Researcher: The target is a Gp53 family protein from Bifidobacterium, possibly just one domain of it: MSTHVITIDIPKHLWKNDNGSHGNWYAHNRLMQTLKRIGAWHAASYRNEHQHVSFQHCRLDVYVQYPPRGRNRADPSNADNIGKPIIDGFTQAGLWPDDNWQHVEGPFYRMSPTLAPPGLHRLEFHITETERPQQ

The starting design is an 85-residue minibinder: MSEANKILSFVVEDEDGDEYLFFVKLKSKGKWEVYAPDLSSGDENSYKPVKVFKVEEDDPIERFFEVSKKGKKLAKKVLKELLKR

In silico complex, binder last:
């Protein structure tokens, strides 16, 4: 058993912590679509390199690395806001057959002690295969 | 791994402000490949390699900025060619 890791670097302009801009639902929807495409592409790339793997049962831990810059503030609400559409992209790309909670346990967001490089946030999606014997 | 960044993504805008998602992927030491949307494909998640560029920066911070800068510049050129502007 091994942990599979997909690492996605989110540039500053796609990590929407910008206060006061949430009133534009067109911009919000566009961001969600962009993040979903990023997730789908990363998952498709991963599957192409790993025999088109599809995880039937797994646990998903997401380690969030924040950049060192600024006031060292973490924004836990933004992690899920960013991670959720990416995970939808994983599902779209066939990384697992279905994204319901019973097949994919999680996501469980965790604060990484490691900082991301300046200018970006880094999400490490750790996928741990779980037992198949439910059948 | 946690310190190695193999893929970066970014948005490029055309002259009308329409946004297009591009990727750059590390292919070998210092060699990066630009992936553009495959506009001829029916699959909205279809991307194809279009350009290769080199970044020989050893510092991870400077490497990130150089890869992003060169990748975006090439992606803008590719986008103009794809849209025939």

Where do they meet?

Modeller: The binder's sheet lies against a helical stretch of the target that includes Arg37, Ile38, Trp41, His42 and Ser45. A binder helix reaches the target's Pro118 and Leu120, near its Asp9 and Arg122. Every structure and outcome here is computed by a prediction model, and none is measured in a lab. Each candidate is compared with the reference, the best design so far.

Researcher: Take Y35K+F64G. The binder's Tyr35 rests on the target's Trp41, and its helix residue Phe64 on Leu120. Is this expected to enhance or reduce affinity?

Modeller: It is expected to reduce it greatly, with no reliable bound structure. Two aromatic contacts disappear, and glycine may loosen the helix, but their shares can't be separated.

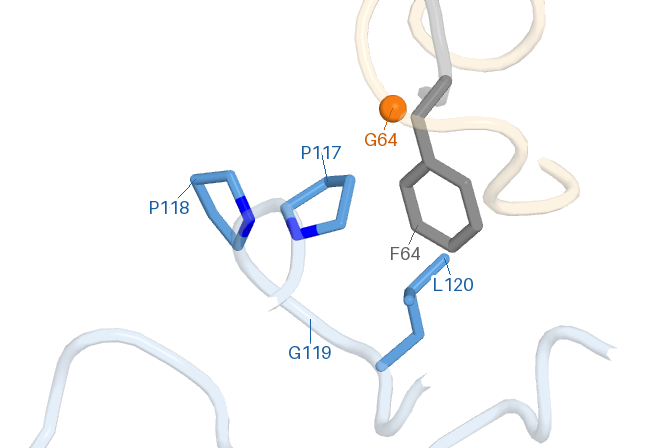
F64G near the target's Pro118 and Leu120, with the old side chain gray, the new one orange and target residues blue. Each close-up shows one of several predicted models, with close polar atoms joined by dashes; some don't hold up in repeat predictions, and the text doesn't count them.

Researcher: Next is I7Q+F23M. In the binder's sheet, Ile7 touches the target's Trp41 and His42, and Phe23 its Ile38 and Trp41. Is that neutral for binding?

Modeller: No, it's predicted to be very detrimental, leaving no convincing complex. Polar glutamine and flexible methionine probably make a poorer cradle for Trp41.

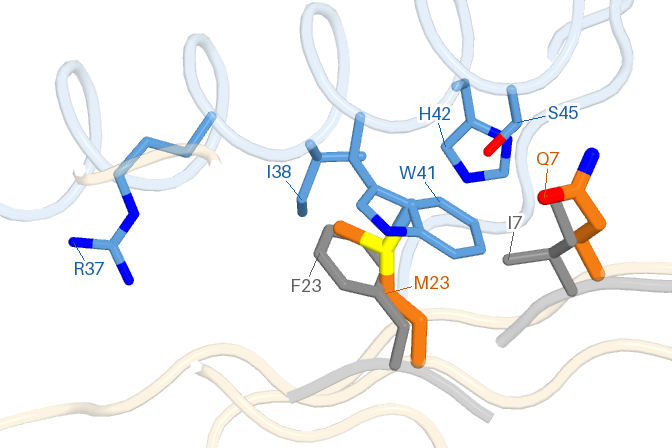
I7Q and F23M beside the target's Ile38, Trp41 and His42.

Researcher: In S2A+F64K, the binder's Ser2 has no lasting target contact, while Phe64 leans on Leu120. Gain, loss or no change?

Modeller: Essentially no predicted change, so the reference stays. Lys64 forms a salt bridge with the target's Asp9 but sits near its positive Arg122, and these effects may offset each other. Ala2 remains uninvolved, and the binder's Val11 picks up the target's Leu14.

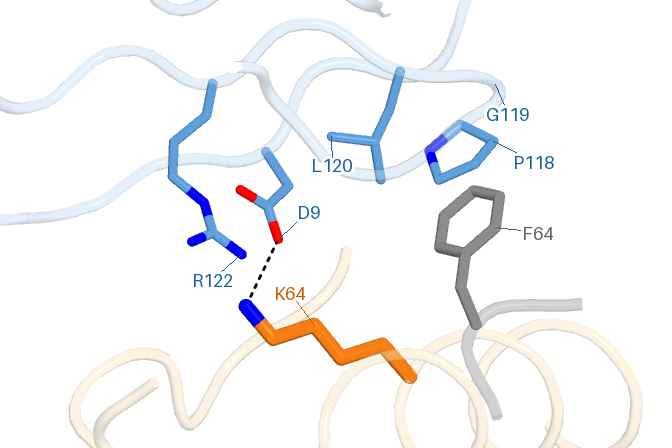
F64K among the target's Asp9, Leu120 and Arg122.

Researcher: The binder's Tyr47, on a strand, lies against the target's Trp41, and Phe64 against Leu120. True or false: Y47F+F64Y would boost affinity.

Modeller: True, predicted affinity goes up, and this becomes the reference. Both rings keep their partners, one losing a hydroxyl and the other gaining one. The binder actually gives up some contacts, including Lys25's hydrogen bond to the target's Ser45 and Glu44's salt bridge to Arg37, so the contacts don't explain the gain.

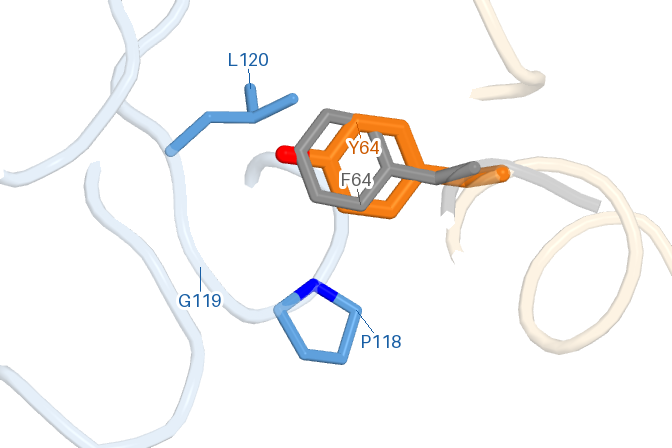
F64Y next to the target's Pro118, Gly119 and Leu120.

Researcher: What about A4G+L21A? The binder's loop residue Ala4 has no steady partner, while Leu21, on a strand, nestles among the target's Thr34, Arg37 and Ile38. Enhancing or reducing?

Modeller: Expected to be strongly reducing, with no dependable placement of the binder. Alanine probably leaves a gap where leucine filled the surface, though the glycine could contribute.

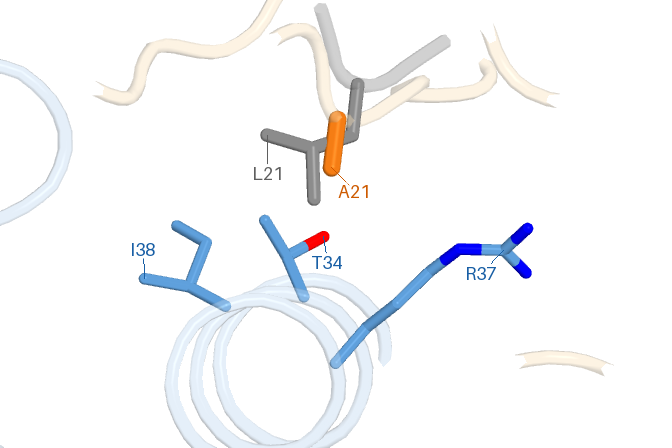
L21A facing the target's Thr34, Arg37 and Ile38.

Researcher: In N5Q+Y35K, the binder's loop residue Asn5 grazes the target's Asp9 and Arg122, and Tyr35 touches Trp41. Is this a neutral change?

Modeller: No, it's computed to be very harmful, and the bound structure is uncertain. Both candidates with Y35K fare badly, suggesting that lysine can't replace the ring against Trp41, although it never appears alone.

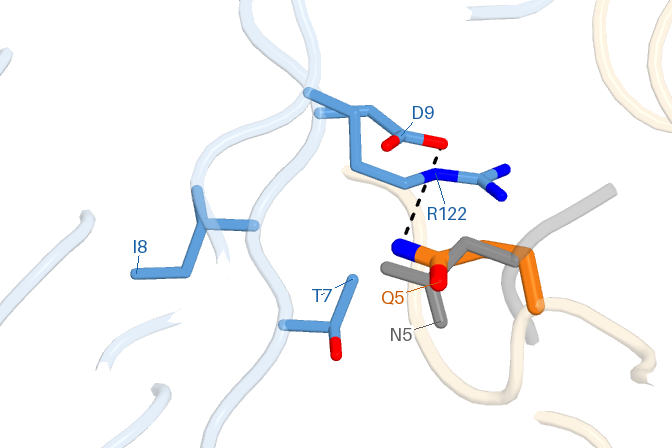
N5Q near the target's Thr7, Asp9 and Arg122.

Researcher: Now I7L+L21T. The binder's Ile7 meets the target's Trp41 and His42, and Leu21 meets Thr34, Arg37 and Ile38. Gain, loss or no change?

Modeller: A large predicted loss, without a trustworthy complex. Threonine is shorter and more polar than leucine, so it may cover that patch poorly. Leu7 stays nonpolar but branches differently, which could also matter.

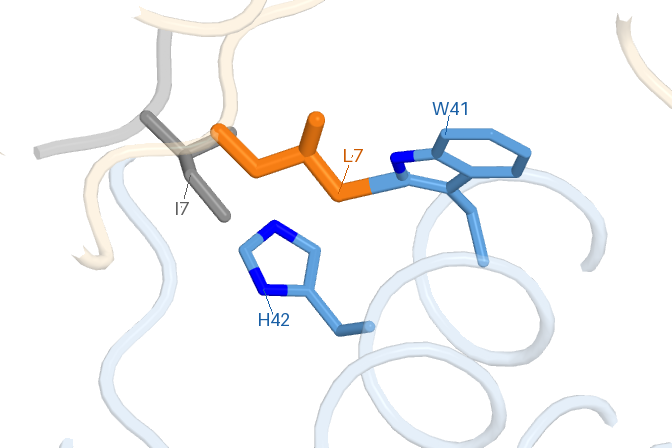
I7L beside the target's Trp41 and His42.

Researcher: The binder's Leu21 sits by the target's Arg37 and Ile38, and its helix residue Phe65 touches Pro118. True or false: L21K+F65H would boost affinity.

Modeller: False; predicted affinity falls sharply, and no clear binding mode emerges. Lysine would put a positive charge on a nonpolar patch beside Arg37, and histidine offers the proline a more polar ring. Either could hurt.

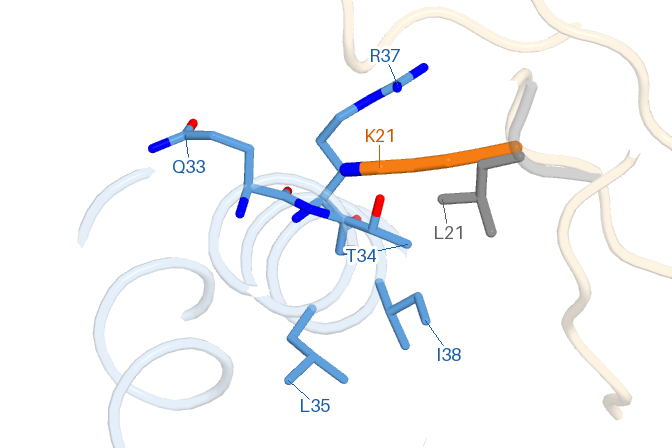
L21K, overlaid on the earlier design's pose, near the target's Thr34, Arg37 and Ile38.

Researcher: Consider L8A+F23W. The binder's strand residue Leu8 only brushes the target's Asp9, while Phe23 presses on Ile38 and Trp41. Enhancing or reducing?

Modeller: Expected to be heavily reducing, with the binder's position unresolved. Tryptophan may be too bulky for a space that suits phenylalanine, and trimming Leu8 might weaken the binder's own fold.

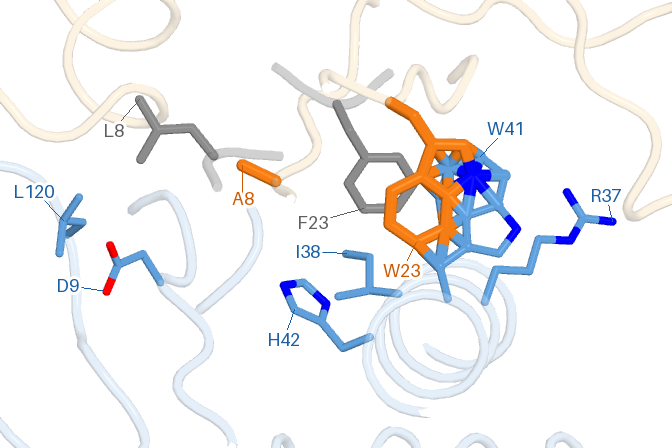
F23W and L8A with the target's Asp9, Ile38, Trp41 and Leu120.

Researcher: Then K25Q+E44P. The binder's strand residue Lys25 lies along the target's Trp41 and forms a salt bridge with Glu49. Its loop residue Glu44 makes a backbone hydrogen bond to Arg37. Is this neutral?

Modeller: No, it's predicted to be highly beneficial, and becomes the reference, keeping Phe47 and Tyr64. Gln25 hydrogen-bonds to the target's Trp41 and Ser45. Pro44 retains the backbone bond, and the binder's Asn45 switches its hydrogen bond from the target's Gln92 to Arg37. Glutamine's amide may fit better than an exposed salt bridge, and proline may steady the loop, but the credit belongs to the pair.

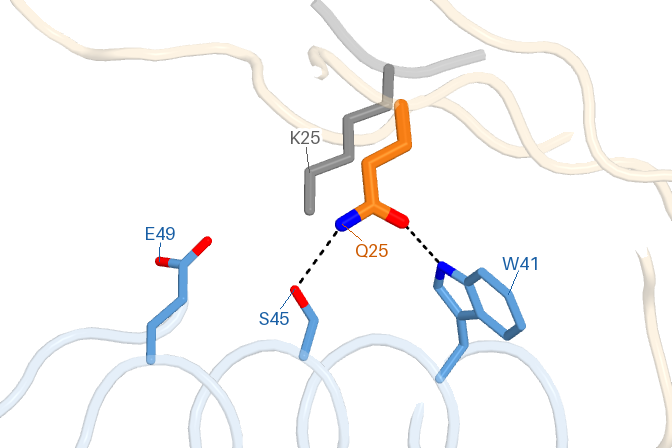
K25Q by the target's Trp41, Ser45 and Glu49.

Researcher: With I7H+Y64D, the binder's Ile7 starts against the target's Trp41 and His42, and Tyr64 against Leu120. Gain, loss or no change?

Modeller: A large computed loss. His7 hardly reaches those two rings. Asp64 pairs with the target's Arg122 but approaches its negative Asp9. The binder's Gln25 and Pro44 lose their hydrogen bonds, while Asn5, Leu8 and Val11 gain contacts, suggesting a shift away from the Trp41 patch.

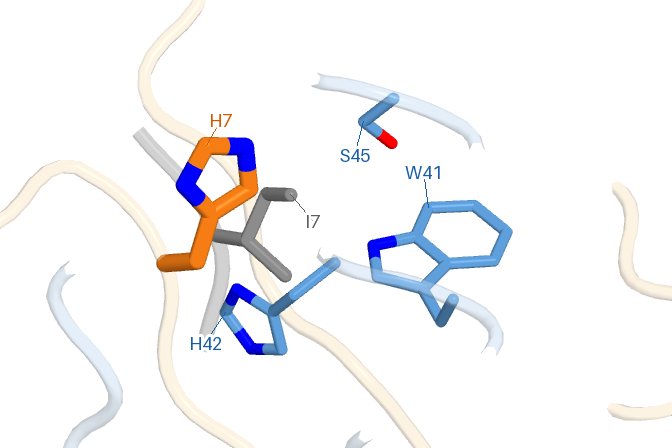
I7H next to the target's Trp41, His42 and Ser45.

Researcher: The binder's strand residue Asp18 has no regular target contact, and Gln25 bonds to the target's Trp41 and Ser45. True or false: D18E+Q25K would boost affinity.

Modeller: False; modelled affinity goes down. Glu18 has no steady partner either. Lys25 regains its contact with Trp41 and its salt bridge to Glu49, but the glutamine's hydrogen bonds go, as does Pro44's. The binder's Asn5 gains the target's Thr7, apparently not enough to compensate.

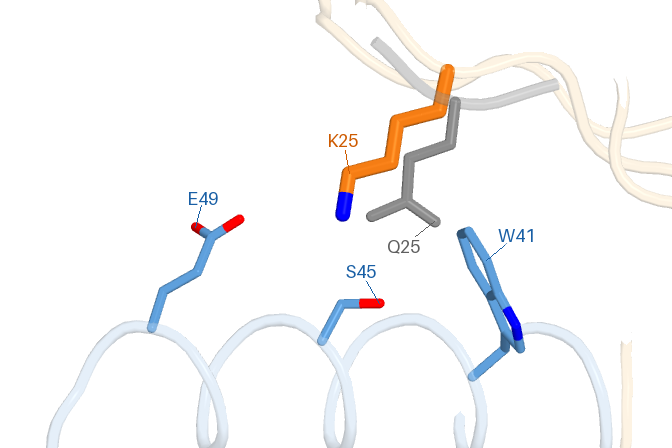
Q25K with the target's Trp41, Ser45 and Glu49.

Researcher: And Q25K+S40E? Gln25 has those same two partners, and the binder's loop residue Ser40 has no stable one. Enhancing or reducing?

Modeller: Expected to be greatly reducing. Lys25 again reaches Trp41 and Glu49, Glu40 makes no lasting contact, and the binder's Asn45 lets go of the target's Arg37 despite new contacts near the binder's N-terminus. That points toward glutamine at 25, though the contacts don't clearly explain the steeper drop.

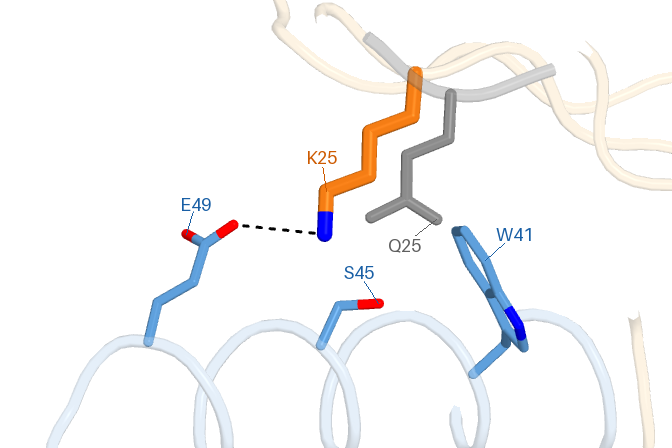
Q25K near the target's Trp41, Ser45 and Glu49.

Researcher: In N5Q+Q25L, the binder's Asn5 lightly touches the target's Asp9 and Arg122, and Gln25 bonds to Trp41 and Ser45. Is that neutral for binding?

Modeller: No, it's predicted to be severely detrimental, with no credible bound arrangement. Leucine's side chain can't hydrogen-bond, a plausible cause. However, both candidates with N5Q fare badly, so that edit may contribute.

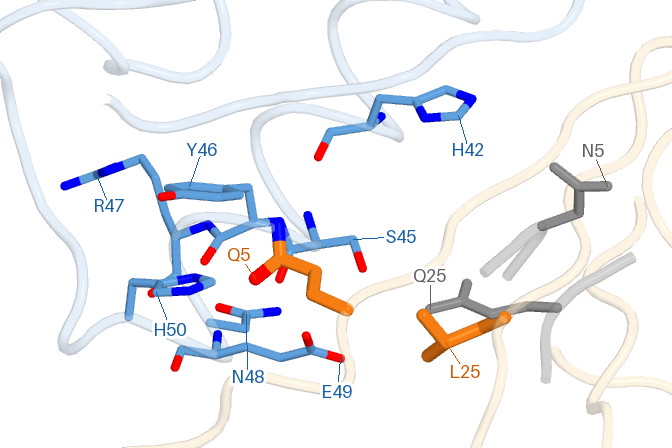
N5Q and Q25L, overlaid on the earlier design's pose, with the target's His42, Ser45 and Glu49.

Researcher: Take F23E+N45Q. The binder's Phe23 covers the target's Ile38 and Trp41, and its loop residue Asn45 hydrogen-bonds to Arg37. Gain, loss or no change?

Modeller: A large predicted loss, and the complex is poorly defined. Burying glutamate against nonpolar side chains is probably costly, and the longer glutamine may miss Arg37.

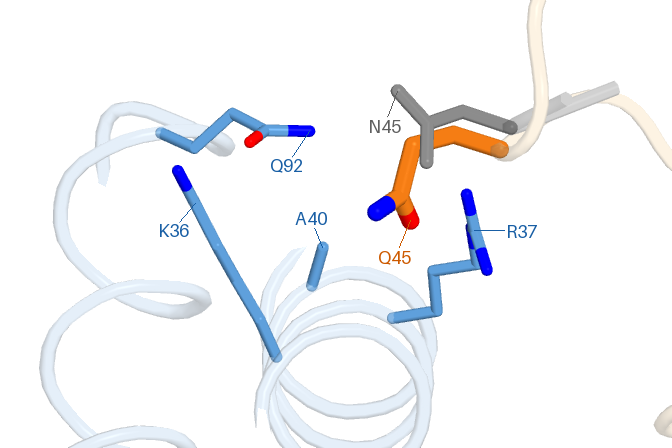
N45Q, overlaid on the earlier design's pose, near the target's Arg37 and Gln92.

Researcher: The binder's strand residue Val11 makes a backbone hydrogen bond to the target's His13, and Phe65 just skims Pro118. True or false: V11H+F65A would boost affinity.

Modeller: False; expected affinity drops steeply, with no reliable docking. The contacts say little here, since histidine could keep a backbone bond. Its ring may crowd the site, or losing Phe65 may unsettle the binder's core.

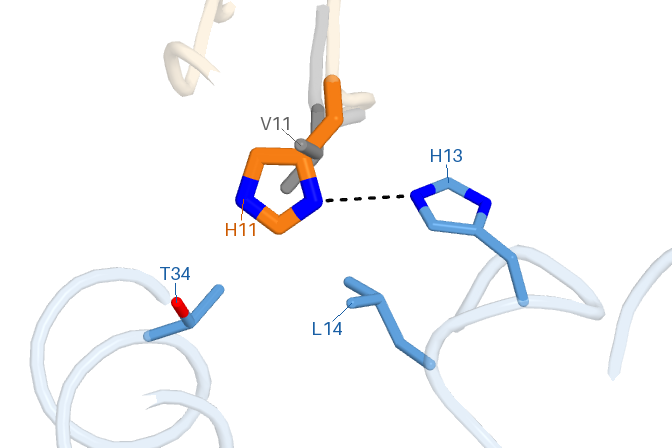
V11H beside the target's His13, Leu14 and Thr34.

Researcher: How about L21E+N45Q? The binder's Leu21 touches the target's Thr34, Arg37 and Ile38, and Asn45 bonds to Arg37. Enhancing or reducing?

Modeller: Expected to be sharply reducing, with no convincing bound structure. Glutamate could in principle pair with Arg37, yet alanine, threonine, lysine and glutamate at 21 all accompany large losses. Leucine's nonpolar bulk seems to matter, though N45Q may share responsibility.

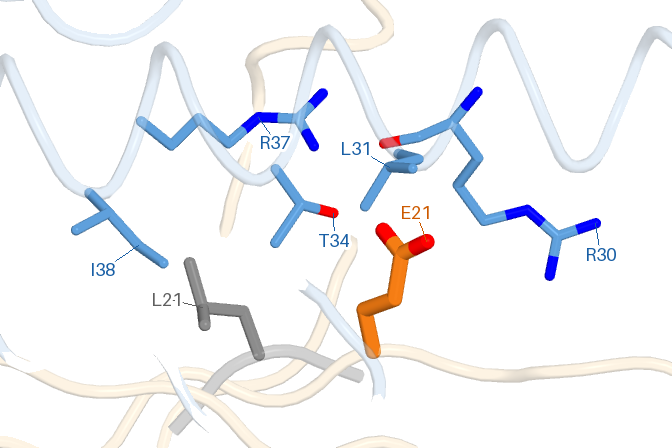
L21E near the target's Arg30, Thr34, Arg37 and Ile38.

Researcher: In Q25K+F47Y, the binder's Gln25 bonds to the target's Trp41 and Ser45, and Phe47 rests on Trp41. Is this neutral?

Modeller: No, it's modelled as very detrimental. Tyr47 still touches Trp41, but Lys25 only grazes Trp41, Ser45 and Glu49, and Pro44 loses its bond to Arg37. Losing the glutamine probably matters, and the added hydroxyl might compound it.

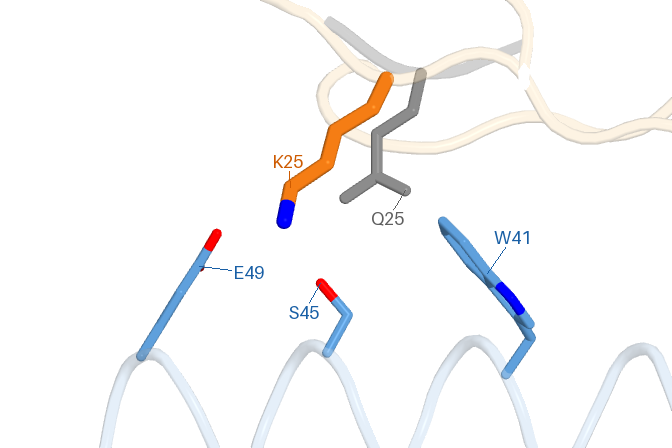
Q25K alongside the target's Trp41, Ser45 and Glu49.

Researcher: Which design comes out best overall?

Modeller: The one carrying K25Q+E44P+Y47F+F64Y, with a confidently modelled interface and far better predicted binding than the start: MSEANKILSFVVEDEDGDEYLFFVQLKSKGKWEVYAPDLSSGDPNSFKPVKVFKVEEDDPIERYFEVSKKGKKLAKKVLKELLKR

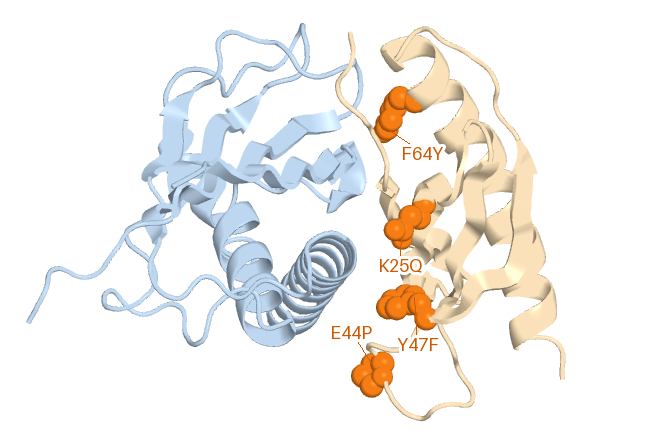
The final complex, with the target pale blue, the binder pale orange and side chains that differ from the start as orange spheres.

Researcher: So what does this target want from a binder?

Modeller: The predictions favor a snug nonpolar surface around the target's Trp41 and Ile38, supplied by the binder's Ile7, Leu21, Phe23, Tyr35 and Phe47. At its edge, they favor glutamine at 25, hydrogen-bonded to the target's Trp41 and Ser45, and a Pro44–Asn45 loop holding Arg37. The binder's Val11 adds a backbone bond to the target's His13. Tyr64 covers the target's Leu120, though lysine seems tolerated at that position.

They disfavor charged, polar or smaller replacements at 7, 21, 23 and 35, extra bulk at 23, and lysine or leucine at 25, even when lysine offers a salt bridge. Because the edits come in pairs, each preference is an inference, best supported at 21 and 25.